The target is a DNA-binding transcriptional regulator of the AcrR family, from Actinomycetes.

Target sequence: MAAPTLTPRGKWIEEGLRALAAGGPEAVRVDPLAKALGVTRGGFYWHFANRQALLEEMLDAWERMGTDEVIERVETEGGDPRGKVRRAGALSFSAELLPVDLAVRDWARRDPAVAERLRRVDNRRMEYARTLFRAFCEDEDEVEIRSVLAFSLVVGNHFLAADHGARSRQDVLELAMERLLT

Starting minibinder: PPPDVARKIRSFYRRVLSRGPRTPADREALRAFRAWLRAVIRRDPDAFADLSDEEFELLDRIMSAP

Co-folded model of the target and the binder:
């Protein structure tokens, strides 16, 4: 999330991502976005050729947030590879990014072009996970297994509605991640 | 805003988009009209401020048509 002032074009993209997260691609409409931003709806066309162009820019932003920006933040802080795995997971499924990511995954079920974009982005995320696990695992099968399990854990945790008895959801997630980092 | 922007939007929509399948000439006219609309907003960011909700919907359909 940008703390500094966004450009006018960037404000449209951010508000579009918020709408996408809340109501899917159908909620991304020029008139409601303009009202939310406090600007004229005609000003949209100064920045974008049409609604589809905004949707494409939103997907580009989602991709950067979930790949380039996560990697940059993890690598800039540095530290040991196991700590990097924990931080990558926390950033990828933060309150900021997770709602957008889930909306894109749902949208991909109905839109082949979005599904292809999601496949490419997941491939990039998996490759980063493999890079991190290679730093302390020499067996390539083990690297792949841990990468799949770590990614599946954080994505799947959203969909699993089970209770864990005396343990909180966070406790179980931490235990599972610790197992994956041995 | 330039006089007649709203009228041109309504007229163009009726003539080109509302009449069924578009011919190659209709597609060329659509590209040209979009280019003109973008030039209008580029010169005056408030050019569309006085459009009614209905007129703005037509504008959106024109800009989004395949």
């Amino acid at each position: 999330m940008a703390a500094p002032t966004l450009t006018p074009r960037g404000k449209w993209i951010e508000e579009g991502l918020r709408a996408l997260a809340a109501g899917g691609p159908e909620a991304v409409r020029v008139d409601p976005l303009a009202k939310a931003l406090g600007v004229t709806r005609g000003g949209f066309y100064w920045h974008f050729a049409n609604r589809q162009a905004l949707l494409e820019e939103m997907l580009d932003a989602w991709e950067r947030m979930g790949t380039d920006e996560v990697i940059e933040r993890v690598e800039t802080e540095g530290g040991d590879p196991r700590g990097k795995v924990r931080r990558a997971g926390a950033l990828s499924f933060s309150a900021e990014l997770l709602p957008v990511d889930l909306a894109v995954r749902d949208w991909a079920r109905r839109d082949p072009a979005v599904a292809e974009r999601l496949r490419r982005v997941d491939n990039r995320r998996m490759e980063y996970a493999r890079t991190l696990f290679r730093a302390f695992c020499e067996d390539e099968d083990e690297v792949e297994i841990r990468s799949v399990l770590a990614f599946s854990l954080v994505v799947g945790n959203h969909f699993l509605a089970a209770d864990h008895g005396a343990r909180s959801r966070q406790d179980v997630l931490e235990l599972a991640m610790e197992r994956l980092l041995t | 805003p330039p006089p007649d922007v709203a009228r041109k939007i309504r007229s163009f929509y009726r003539r080109v988009l509302s009449r069924g399948p578009r011919t190659p000439a209709d597609r060329e006219a659509l590209r040209a009209f979009r280019a003109w609309l973008r030039a209008v907003i580029r010169r005056d960011p408030d050019a569309f401020a006085d459009l009614s909700d209905e007129e703005f919907e037509l504008l959106d359909r024109i800009m989004s048509a395949p």

All structures here are predicted, and every binding outcome is computed from them rather than measured.

The first mutant carries I41M, and its predicted binding trails that of the starting design. I41, in the binder's second helix, rests against the target's W46, whereas the methionine version cannot be placed reliably on the target. Both side chains are hydrophobic, so isoleucine's compact, branched shape may be what matters. The starting sequence remains the working design.

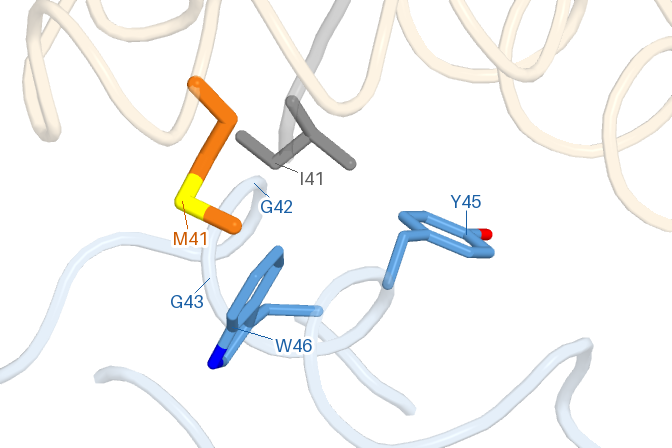
I41M is shown near target G42, G43, Y45 and W46, with the old side chain in gray, the new one in orange and target residues in blue. These views use one predicted model apiece and draw its polar contacts as dashes; the text counts only contacts that most of the models share.

The F56Y mutant is modelled as a weaker binder than the working design. F56, in the binder's third helix, nestles among target V30, R41 and Y45. Tyrosine adds only a hydroxyl, yet the predicted complex becomes uncertain, perhaps because this spot offers the polar group neither room nor a partner. F56 stays.

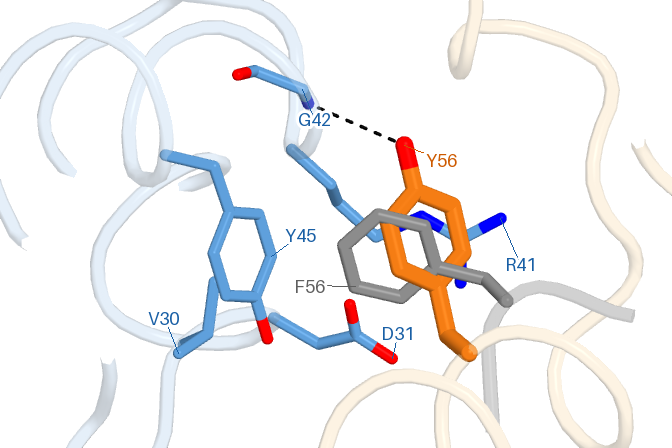
F56Y is shown among target V30, D31, R41, G42 and Y45.

Once R38H is made, the predicted interaction with the target is strengthened. The arginine, in the second helix, only grazes target A49, while histidine lightly meets target Y45 and F48 as well. A compact ring may suit this aromatic patch better than a long, charged chain, though such faint contacts are thin evidence. H38 joins the working design.

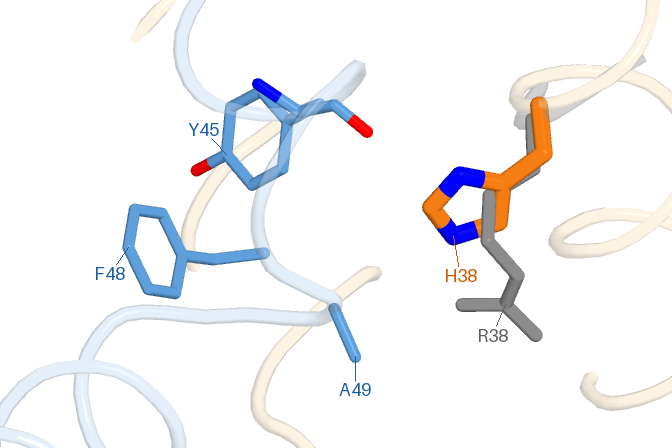
R38H is shown beside target Y45, F48 and A49.

Incorporating E28A and H38R together is expected to reduce affinity. Position 28, also in the second helix, has no lasting contact with the target as either residue. The restored arginine leans on target A49, but histidine's light contacts with the aromatic rings are gone, and the binder's F48 loses its packing against target Y45. Given the previous result, the return to arginine is the likelier cause, although E28A is not tested alone. Neither replacement is kept.

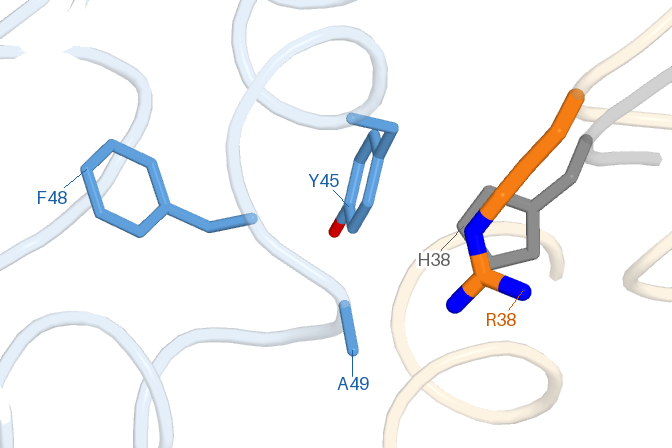
H38R is shown beside target Y45, F48 and A49.

The L59K mutant is predicted to bind far more weakly than the working design. L59, in the third helix, lies against the ring of target Y45, and with lysine no dependable bound arrangement emerges. A charged group is probably a poor substitute for leucine's nonpolar cover over that ring, so L59 is retained.

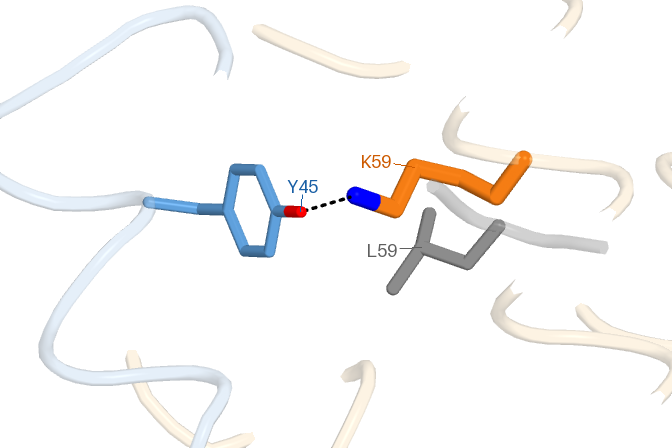
L59K is shown next to target Y45.

Due to F48N, the modelled interaction is severely undermined. The binder's F48 reaches from the loop between its second and third helices to target G42 and Y45. Glycine has no side chain, which lets a broad ring come close to the target's backbone. Small, polar asparagine presumably cannot fill that space, and the binder's position becomes ill defined. The phenylalanine stays.

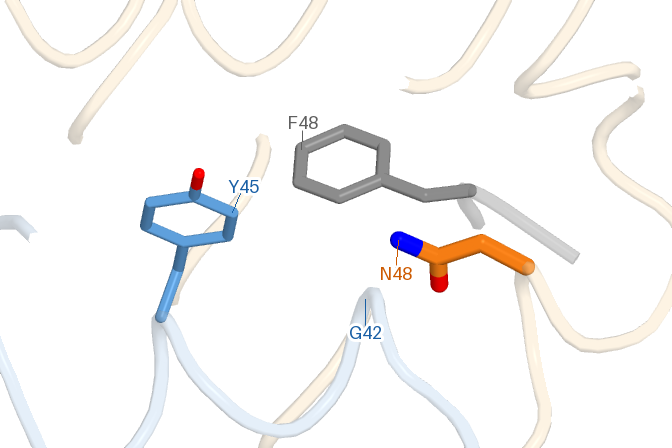
The binder's F48N is shown with target G42 and Y45.

Predicted binding by the R42Q mutant resembles that of the working design. R42, in the second helix, lies along target W46. Glutamine keeps that contact and adds a hydrogen bond to the tryptophan's backbone, while the binder's I41 gains packing against target Y45. Extra contacts do not always make a better design, and R42 is left in place.

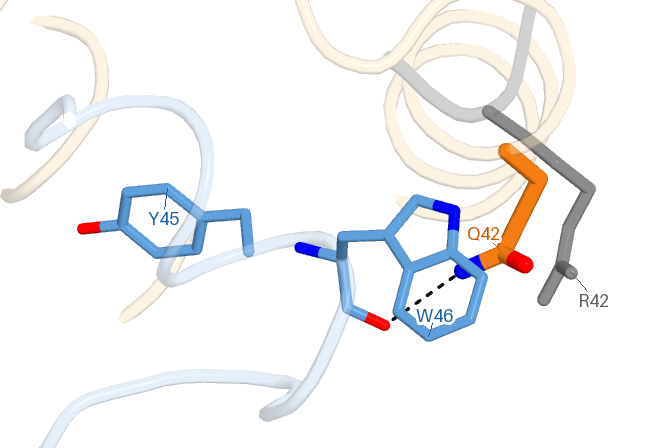
R42Q is shown near target Y45 and W46.

The L51Q mutant is computed to be a much weaker binder than the working design. L51, in the binder's loop, makes a backbone hydrogen bond to target R41. Glutamine has the same backbone atoms, yet it gives no convincing complex, so that bond alone cannot explain the loss. Leucine's hydrophobic side chain may help hold the loop in shape, and it is kept.

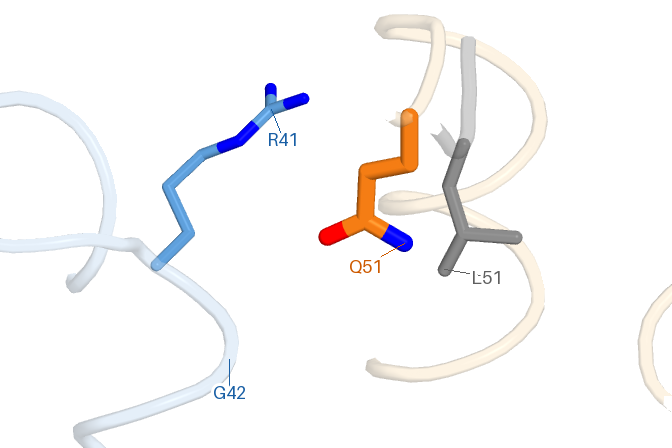
L51Q is shown beside target R41 and G42.

Once P45V and L51H are made, the predicted interaction is greatly weakened. Beforehand, the loop's P45 skims target T40 and G43, and L51 bonds to target R41 through its backbone. Afterward, the binder has no reliable placement. Losing proline could loosen the loop, and histidine could disturb it as glutamine may have, but the two effects cannot be separated. Both replacements are dropped.

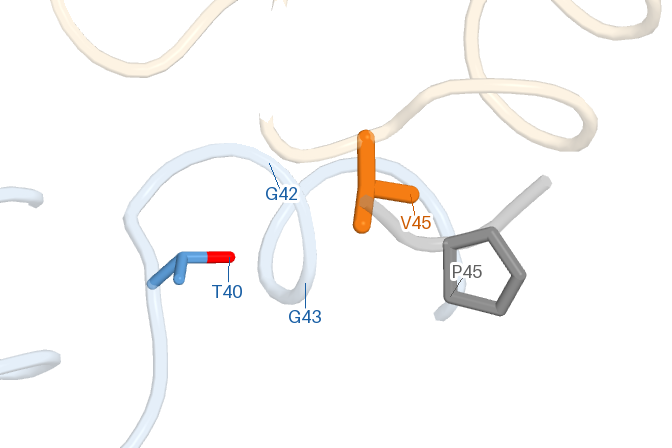
P45V is shown near target T40, G42 and G43.

Incorporating I41T and F56L is expected to reduce affinity sharply. In the working design, I41 brushes target G42, Y45 and W46, while F56 presses against target V30, R41, G42 and Y45. With both side chains made smaller, the model finds no trustworthy way to seat the binder. Lost hydrophobic surface is a plausible reason, though neither replacement can be blamed individually, and neither is carried forward.

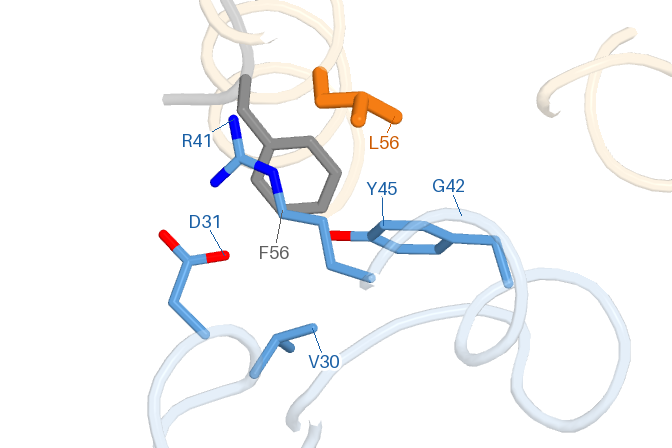
F56L is shown among target V30, D31, R41, G42 and Y45.

The S64Y mutant is predicted to show far weaker binding than the working design. S64, near the end of the third helix, makes only glancing contact with target N50 and R51. Tyrosine leaves the bound arrangement in doubt, possibly because its large ring crowds this edge of the site. The replacement is set aside.

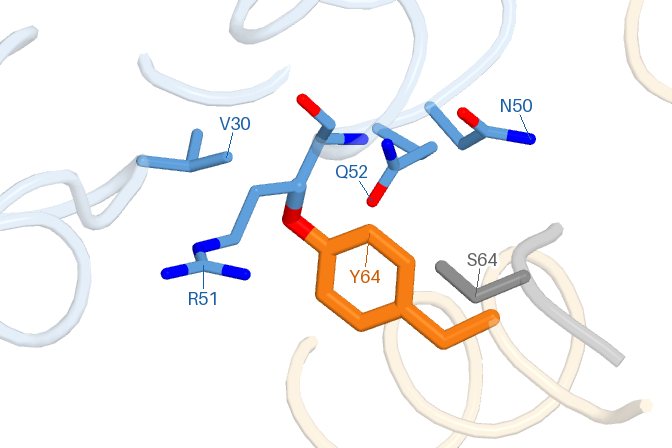
S64Y is shown with target V30, N50, R51 and Q52.

Due to R42W, the computed interaction is undermined. Tryptophan sits against target W46 just as arginine does, so the contacts offer no clear explanation. Since glutamine is tolerated here, the position may prefer a flexible, polar side chain to a bulky, rigid one. The working design keeps R42.

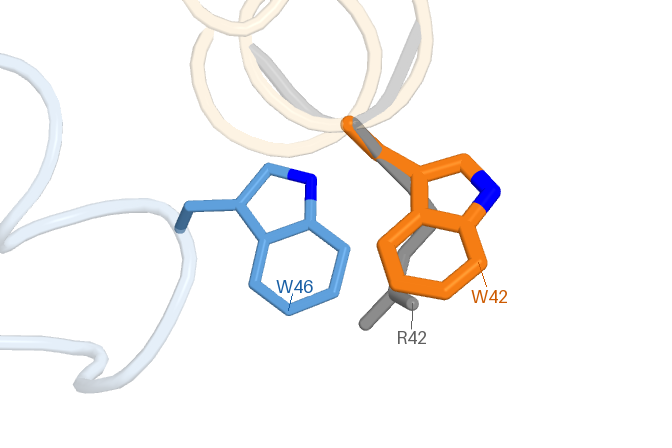
R42W is shown beside target W46, with the old binder laid onto the new pose.

Predicted binding by the D60S mutant surpasses that of the working design. Aspartate at this third-helix position forms a hydrogen bond to target Y45, and so does serine. The bond evidently needs no negative charge, but the contacts do not reveal why serine does better. S60 enters the working design.

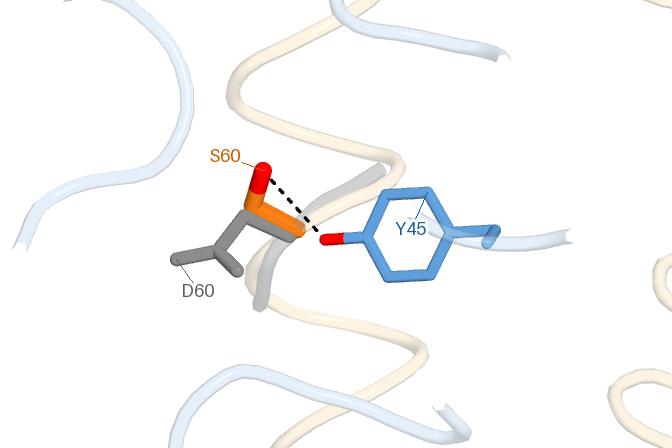
D60S is shown next to target Y45.

The mutant combining A49D and S60E is modelled as a stronger binder than the working design. The binder's A49, in the loop, has no consistent partner, whereas aspartate settles against target T40 and forms a hydrogen bond with it. A carboxylate is a natural match for threonine's hydroxyl. Meanwhile, E60 gives up serine's bond to target Y45 and only brushes that residue and V30. The new loop contact may outweigh the lost bond, but only the pair is tested, and both are adopted.

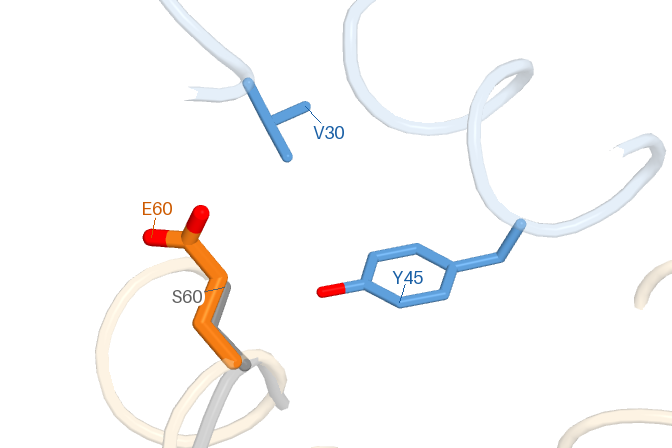
S60E is shown near target V30 and Y45.

Once E57H and D64's precursor replacement, S64D, are made in the third helix, the predicted interaction is strengthened. E57 has no regular contact with the target, while histidine just reaches target D31, perhaps easing repulsion between two acidic residues. At position 64, serine's faint contact with target N50 and R51 gives way to a hydrogen bond from aspartate to the backbone of R51. Either replacement or both could account for the gain, and both are kept.

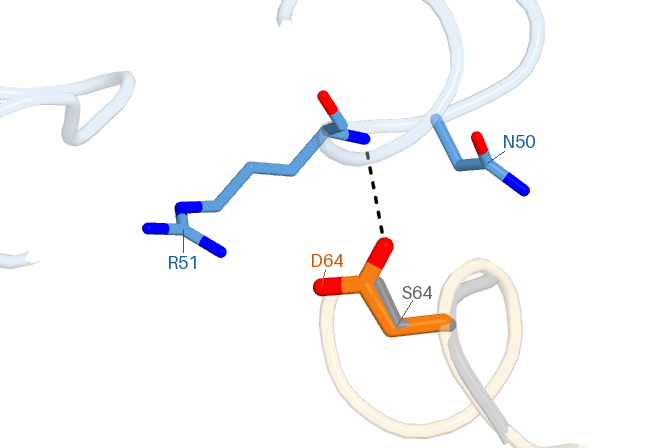
S64D is shown beside target N50 and R51.

That mutant is the best design overall, with predicted binding far stronger than at the start. It differs from the starting sequence by R38H, A49D, E57H, D60E and S64D, and its interface is modelled with confidence.

Final minibinder: PPPDVARKIRSFYRRVLSRGPRTPADREALRAFRAWLHAVIRRDPDAFDDLSDEEFHLLERIMDAP

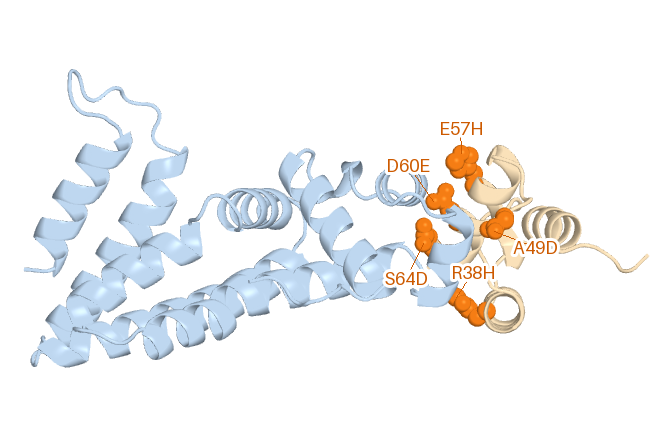
The whole final complex is shown with the target in pale blue, the binder in pale orange and the side chains that differ from the start as orange spheres.

The predictions favor a binder that surrounds target Y45 with hydrophobic side chains. In the final model, the binder's I41, F48, F56, L59 and M63 all meet that ring, while I41 and P45 cover target W46. The preferred choices are a branched, nonpolar side chain at 41 and 59 and phenylalanine at 48 and 56. Target R41 is a second anchor, held by the backbones of binder L51 and S52 and by a salt bridge from D53. Leucine is favored at 51, while S52, D53 and M63 are never varied.

Around this center, the predictions favor compact polar residues. Histidine at binder position 38 ends up hydrogen bonded to the backbone of target A49. Aspartates at 49 and 64 bond to target T40 and the backbone of target R51, although each arrives with a second replacement, E60 or H57. Position 60 appears open to several polar side chains, and 42 accepts arginine or glutamine. By the same predictions, a designer should avoid adding charge or polarity to the hydrophobic center or position 51, shrinking I41 and F56 together, and placing bulky aromatic rings at 42 or 64.